Substitutions in a minibinder against YceD

The target was the large ribosomal RNA subunit accumulation protein YceD, from Gammaproteobacteria.

Target sequence: MQKVKLPVEIDPFKTAKRKLDYEGFLEIKRLPRFSDATLKVNSDVDVWLRFGTDPQGLVVVQGKALTEVELECQRCSETFSYAINVEFTYSPVCDESQVEELPEDYEPLQLNEDNYFLVAELIEDELLLALPIIPKHSLEDCKVQQNEQVFGEIDVVEEESKPNPFAVLQSLKKKD

Starting binder sequence: QRRRRRRLSREERLLDLAFVVRIALEILARIGASEEEVEAVKKMLRRMRWRMQLARRRLRRAQ

This is the structural model for those sequences.
């Protein structure tokens, strides 16, 4: 399978005039801050970027990024895979006054002096924002019954008694 | 180019969205923030990102 590597930087104005789209990937090594925020990044990040101009004449960068990471479940402490699929819309701005005038639907995109932005930096920031605040895998996959209170309740559906031999077992297991 | 390719200096890390996001998300989790509050904070961080990037560029040029 052959994928195209995304460039290091893009001039969004020139790209929007040419109506170019990018579909490719970012290698994990280009995303050190994101890698450090997870247990592992399972795949290179698939990226789609579309450049255009909106009806008011603003240049718009629409993007999507897909990857999968391993996180630690806060409920059961086991590692689980978490799929990230983010979409975002940016518009380039050159100074602070432009940031304040930007429509609410657009996020400000910083450009360098030559009107380029760093592709990996933008994508990595969006991936960082996409991480869950409390990582937990689905109830169906989690070994610990979630719920009202995780004090050893087997199932909340029917308010059951809960003897606690499980708690003893759990403390022994946690030494792993 | 400098030997500091992918690694950020200590001060550059303080002006980096990754550091701020980690702190903000931990706080939001502890206070039980609603989904709307989380999204509002993320929006604010995206707006601040522009200023943080500018400050980091100034820091790198001074080195």
């Amino acid at each position: 399978m052959q994928k195209v590597k995304l460039p290091v930087e893009i001039d969004p104005f020139k790209t929007a005039k040419r109506k170019l789209d990018y579909e490719g990937f970012l290698e994990i090594k280009r995303l050190p801050r994101f890698s450090d925020a997870t247990l592992k990044v399972n795949s290179d990040v698939d990226v789609w970027l579309r450049f255009g101009t909106d009806p008011q004449g603003l240049v718009v960068v629409q993007g999507k990024a897909l990857t999968e990471v391993e996180l630690e479940c806060q409920r059961c402490s086991e590692t689980f895979s978490y799929a990230i699929n983010v979409e975002f819309t940016y518009s380039p701005v050159c100074d602070e006054s432009q940031v304040e005038e930007l429509p609410e639907d657009y996020e400000p995109l910083q450009l360098n002096e030559d009107n380029y932005f760093l592709v990996a930096e933008l994508i990595e920031d969006e991936l960082l924002l996409a991480l869950p605040i409390i990582p937990k895998h689905s109830l169906e996959d989690c070994k610990v019954q979630q719920n009202e209170q995780v004090f050893g309740e087997i199932d909340v559906v029917e308010e059951e008694s809960k003897p606690n031999p499980f708690a003893v077992l759990q403390s022994l297991k946690k030494k792993d | 180019q400098r030997r500091r390719r992918r690694r950020l200096s200590r001060e550059e890390r303080l002006l980096d969205l990754a550091f701020v996001v980690r702190i903000a998300l931990e706080i939001l989790a502890r206070i039980g923030a609603s989904e709307e509050e989380v999204e509002a904070v993320k929006k604010m961080l995206r707006r601040m990102r522009w200023r943080m990037q500018l400050a980091r560029r100034r820091l790198r040029r001074a080195q």

Every structure and binding effect described here was computed rather than measured.

Variant 1. V38I/R47G changed the binder's third helix. Val38 had rested against target Ile133, while Arg47 had paired with target Glu107, touched Pro108 and hydrogen-bonded to the backbone of Val99, Pro103 and Tyr106. The predicted effect was strongly affinity-reducing. The variant could not be placed reliably on the target. Glycine removes all of those side-chain interactions and weakens a helix, making it the likelier culprit, though the two substitutions were not separated.

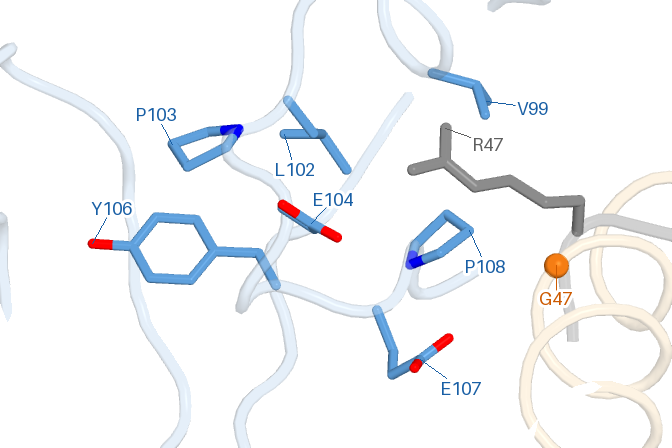
R47G near target Val99, Tyr106, Glu107 and Pro108, with the old side chain in gray, the new residue in orange and target residues in blue. In every panel, a dashed line is a polar contact in that particular model; the discussion ignores those that don't recur across predictions.

Variant 2. L45E/R47S, also made on the starting design, replaced a leucine that lay against target Leu129 and the same arginine. Once these were introduced, the design became a much weaker binder in the prediction. Again no dependable complex emerged. Serine is probably too short to stand in for Arg47, and glutamate would put a charge against a hydrophobic side chain, so either could have been responsible.

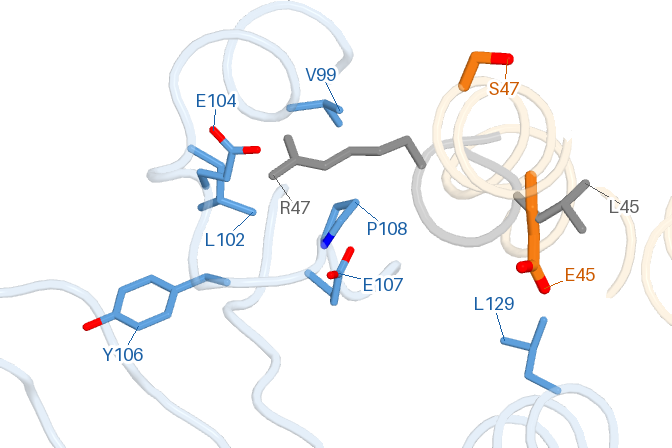
L45E/R47S laid onto the earlier design's pose, near target Glu107, Pro108 and Leu129.

Variant 3. L25F/W50Y altered Leu25, which touched target Ile133 from the second helix, and Trp50, which spread from the third helix over target Val93 to Glu96, Val99 and Pro108 to Gln110. With both present, the binder's hold was predicted to tighten greatly, and this became the running best. Phe25 reached Leu129 as well as Ile133, plausibly covering that hydrophobic patch more fully. Tyr50 kept most of the tryptophan's footprint and exchanged a hydrogen bond to the Val93 backbone for one to Gln110. The gain could not be divided between them.

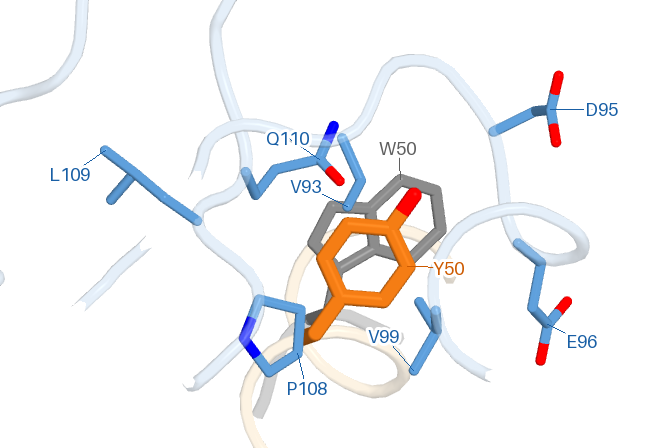
W50Y among target Val93, Glu96, Val99, Pro108 and Gln110.

Variant 4. L17F/Y50R replaced Leu17, which met target Asp125 and Leu129 from the second helix, and the new tyrosine in the site around target Val99 and Gln110. The variant's affinity was estimated to be higher than that of the running best, and both substitutions were carried forward. Phe17 kept the same neighbors, perhaps covering them better with its ring. Arg50 retained Val99, Pro108 and the Gln110 hydrogen bond, and formed a salt bridge to Glu96 as the binder's Arg51 lost its own. That charge pair therefore changed hands, and need not explain the gain.

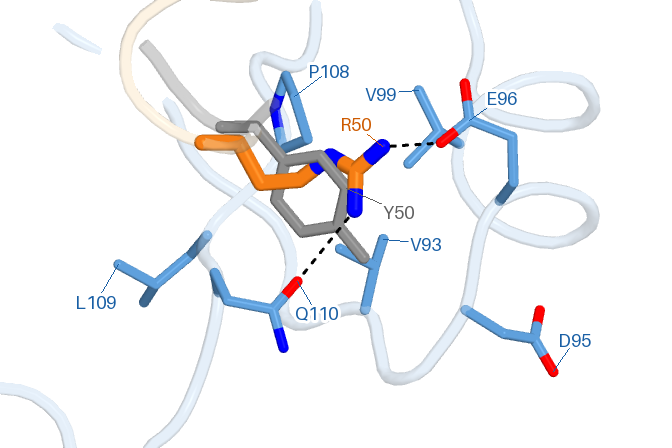
Y50R beside target Glu96, Val99, Pro108 and Gln110.

Variant 5. F25N/R46W changed the ring lying on target Leu129 and Ile133, and a third-helix arginine that paired with target Glu126 while touching Glu107 and Leu129. With these in place, predicted binding was weaker than for the running best. Asn25 kept only Ile133. Trp46 reached further, to Tyr90, Leu122 and Asp125, but could not form the salt bridge. Its broader footprint apparently did not make up for losing a positive charge among acids, a ring on the hydrophobic patch, or both.

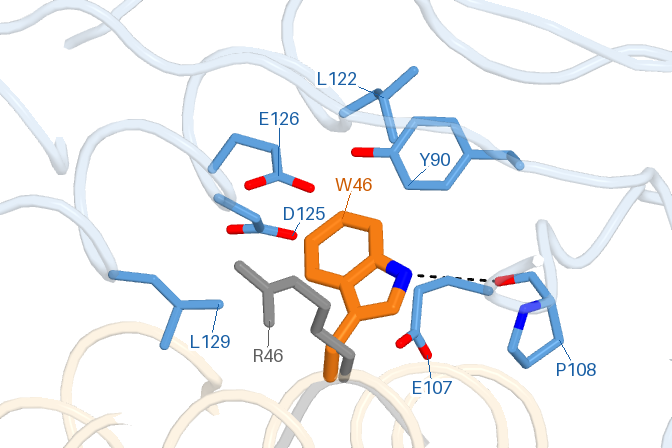
R46W among target Tyr90, Glu107, Asp125, Glu126 and Leu129.

Variant 6. A29W/R46K enlarged a second-helix alanine that touched target Ile134 and swapped the arginine paired with target Glu126. The prediction classed the pair as affinity-reducing, and it was set aside. Trp29 found no partner beyond Ile134, while Lys46 kept the salt bridge and still met Glu107 and Leu129. The contacts offered little explanation. The tryptophan may have been too bulky, or lysine may have fitted less well than arginine's broad guanidinium group.

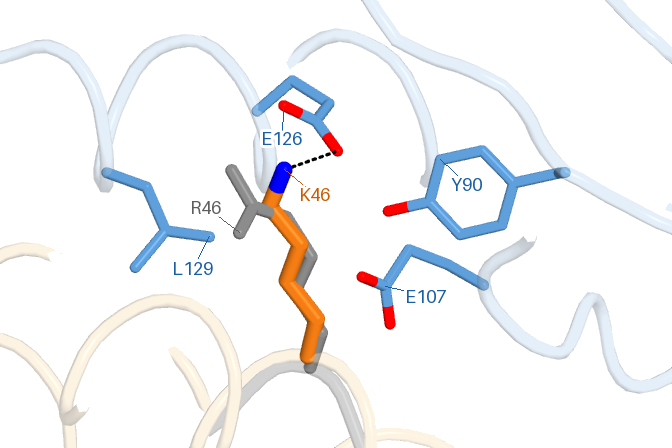
R46K near target Tyr90, Glu107, Glu126 and Leu129.

Variant 7. D16E/R57M changed a loop aspartate paired with target Arg33 and an arginine, late in the third helix, that hydrogen-bonded to the backbone of target Leu111. The computed effect was affinity-neutral, leaving the running best unchanged. Neither Glu16 nor Met57 engaged the target consistently. Both original interactions seemed dispensable, as is common for polar contacts that water can replace.

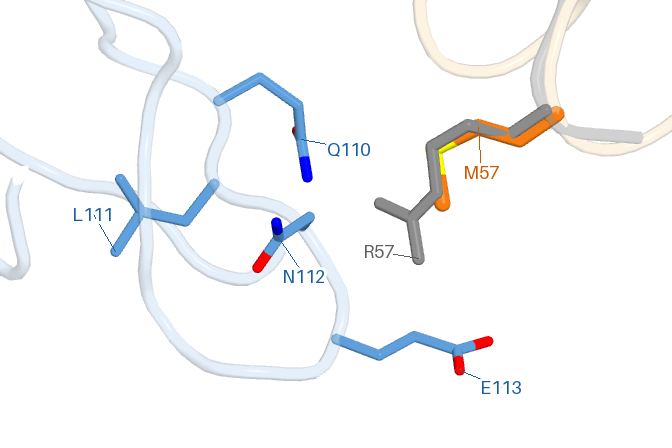
R57M beside target Gln110, Leu111, Asn112 and Glu113.

Variant 8. K43M/R49M removed two charges from the third helix. Lys43 had paired with target Glu107 and hydrogen-bonded to the Glu104 backbone, and Arg49 had bridged target Asp125 and Glu126 while hydrogen-bonding to Tyr90. Once the methionines were introduced, the design was predicted to be a far weaker binder. Met43 lost lasting contact with the target, and Met49 lay against Tyr90 and Asp125 without the polar bonds. This acidic surface probably needed the charges, as chain length alone did not suffice.

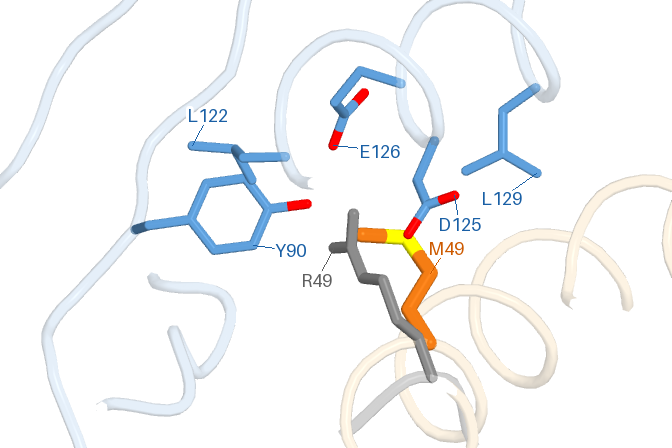
R49M near target Tyr90, Asp125 and Glu126.

Variant 9. L45F/R61Y replaced the leucine against target Leu129 and an arginine near the binder's C-terminus that paired with target Glu113. With both present, the binder's grip was expected to stay much as it was, and neither was kept. Phe45 still met Leu129, whereas Tyr61 found no persistent partner. Position 45 appeared to accept a larger hydrophobic group, and the Glu113 salt bridge appeared to matter little.

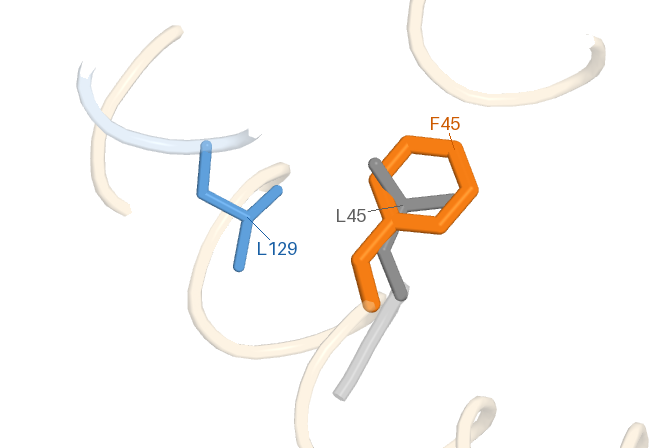
L45F against target Leu129.

Variant 10. S9R/L54K changed a first-helix serine with no lasting target contact and a third-helix leucine that had leaned on target Gln110 since variant 4. Affinity was estimated to be lower than that of the running best. Arg9 also stayed clear of the target, and Lys54 only grazed Cys94, Glu96 and Gln110. Giving up the leucine's packing without gaining a salt bridge may have been the cost, although an indirect effect of Arg9 could not be excluded.

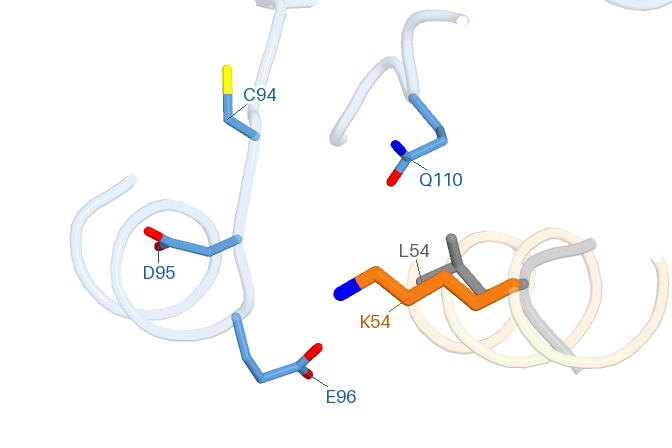
L54K near target Cys94, Glu96 and Gln110, with the old binder laid onto the new pose.

Variant 11. R50Y/R57N restored tyrosine where arginine had engaged target Glu96 and Gln110, and shortened the side chain bonded to the target's Leu111 backbone. With these in place, modelled binding was about the same as for the running best, which was retained. Tyr50 regained Val93 and Leu109, the binder's Arg51 resumed its pairing with Glu96, and Asn57 merely brushed Gln110 and Leu111. Tyrosine and arginine thus looked interchangeable at position 50, pointing to Phe17 as the source of the gain in variant 4.

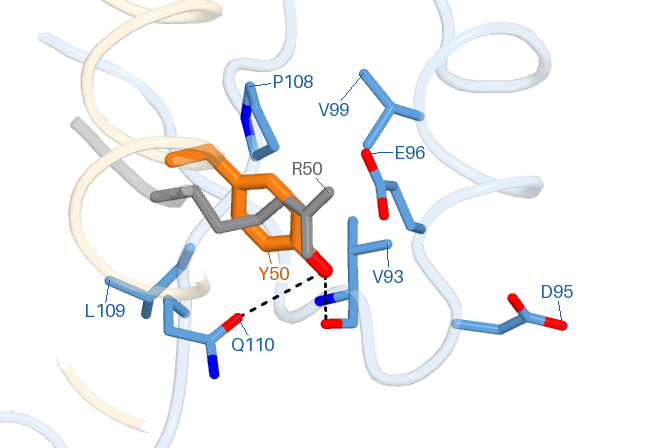
R50Y among target Val93, Glu96, Val99, Leu109 and Gln110.

Variant 12. D16A/R49D removed the aspartate paired with target Arg33 and reversed the charge facing target Asp125 and Glu126. The pair was classed as strongly affinity-reducing in the prediction. No trustworthy bound structure was obtained. Since the Arg33 salt bridge had been lost without evident cost in variant 7, the likelier cause was Asp49, which would be repelled by both target carboxylates.

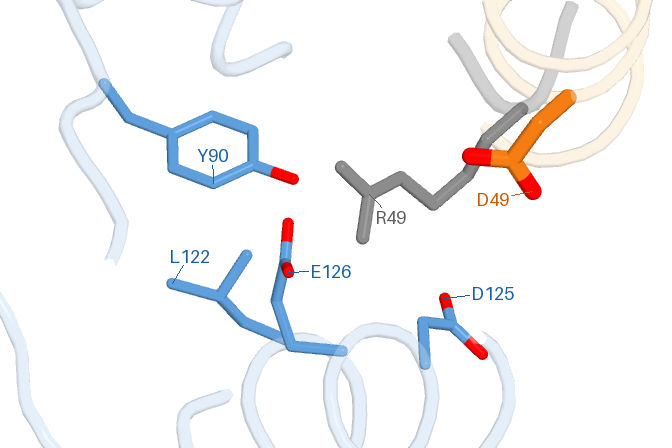
R49D laid onto the earlier design's pose, near target Tyr90, Asp125 and Glu126.

Variant 13. L15F/F17L changed a first-helix leucine that did not engage the target and reverted the phenylalanine against target Asp125 and Leu129. The computed effect was affinity-reducing. Phe15 remained out of contact, and Leu17 touched the same residues as the ring had. The contacts alone did not explain the drop, but together with variants 4 and 11 it suggested that phenylalanine fitted position 17 better.

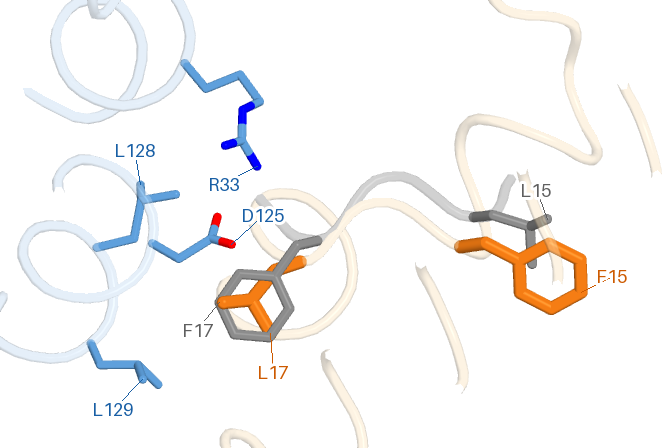
L15F/F17L with target Arg33, Asp125, Leu128 and Leu129.

Variant 14. D16E/L45I revisited the binder's partner for target Arg33 and its leucine against target Leu129. Once these were introduced, the design was predicted to bind neither more tightly nor more weakly, and the running best stood. Glu16 again failed to hold the salt bridge, while Ile45 kept the Leu129 contact. As in variant 9, hydrophobic character seemed to count for more than exact shape at position 45.

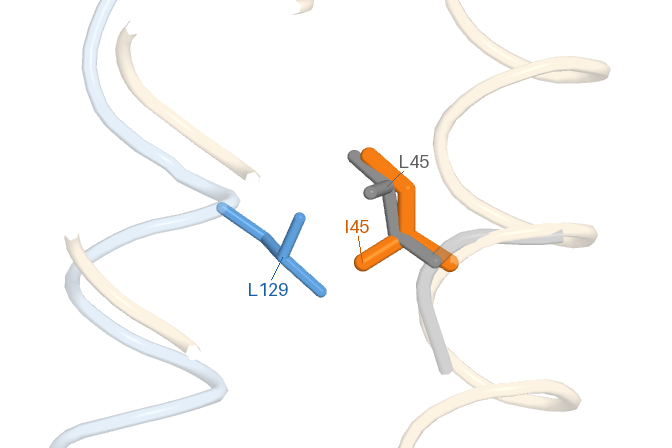
L45I against target Leu129.

Variant 15. F17L/F25H replaced both second-helix phenylalanines, which shared target Leu129 and reached Asp125 and Ile133 respectively. With both changes present, the binder's hold was predicted to loosen. Leu17 kept its neighbors, but His25 traded Leu129 for Leu131 while retaining Ile133, and the binder's Val21 also left Leu129. Poorer coverage of that leucine was a plausible cause, though F17L might have accounted for the loss by itself.

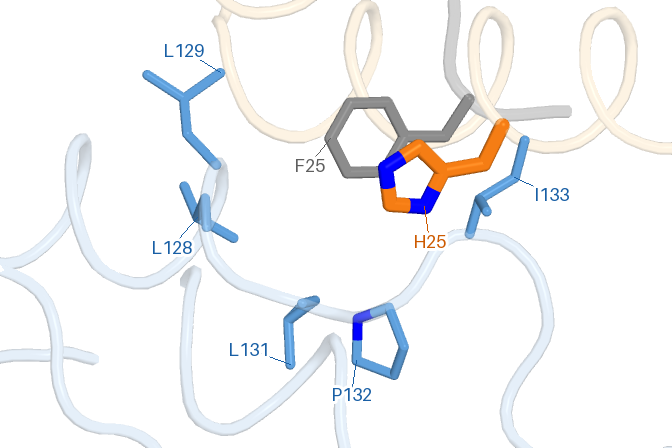
F25H near target Leu129, Leu131 and Ile133.

Variant 16. R49K/R61Q changed the arginine engaging target Tyr90, Asp125 and Glu126, and the one paired with target Glu113. The variant's affinity was estimated to be close to that of the running best, and it was not adopted. Lys49 gave up Glu126 but kept the Asp125 salt bridge and Tyr90 hydrogen bond, while Gln61 made no lasting contact. Set against the methionine and aspartate variants, this suggested that position 49 chiefly needed a long, positively charged side chain.

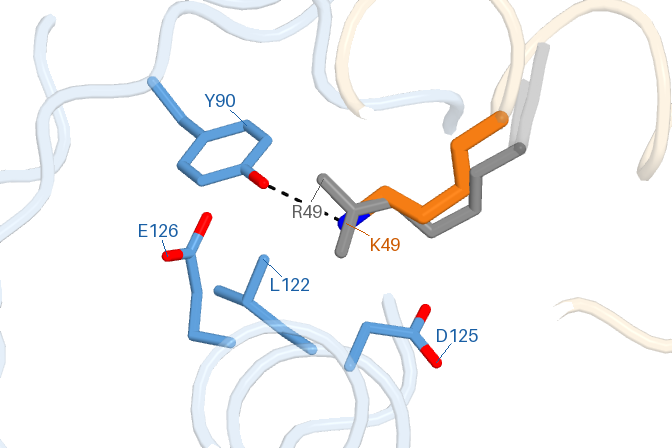
R49K near target Tyr90, Asp125 and Glu126.

The best design overall was variant 4, carrying L17F/L25F/W50R relative to the start. It was predicted to bind far better than the starting design, with a confidently modelled interface.

Final binder sequence: QRRRRRRLSREERLLDFAFVVRIAFEILARIGASEEEVEAVKKMLRRMRRRMQLARRRLRRAQ

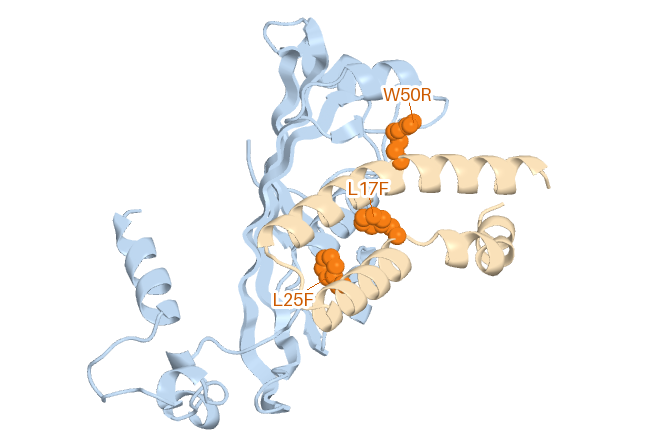
The final complex, with the target in pale blue, the binder in pale orange and the side chains that differ from the start as orange spheres.

The predictions favored a binder that covered the target's hydrophobic patch at Leu129 and Ile133 while offering positive charges to the nearby acids. On the hydrophobic side, that meant phenylalanine at binder position 17 and probably 25, with leucine, isoleucine or phenylalanine at 45. Facing target Glu107, Asp125 and Glu126, they favored keeping Lys43, Arg46 and Arg47, with arginine or lysine at 49, although every substitution was tested in a pair and individual roles remain inferred. Position 50 suited either tyrosine or arginine, each able to lie along target Val99 and Pro108 and hydrogen-bond to Gln110, and leucine was the safer choice at 54. The polar contacts from binder positions 16, 57 and 61 appeared optional. The predictions argued most strongly against shortening Arg47 or neutralizing or reversing the charge at 49, and more tentatively against polar residues at 25, an acid at 45, and tryptophan at 29 or 46.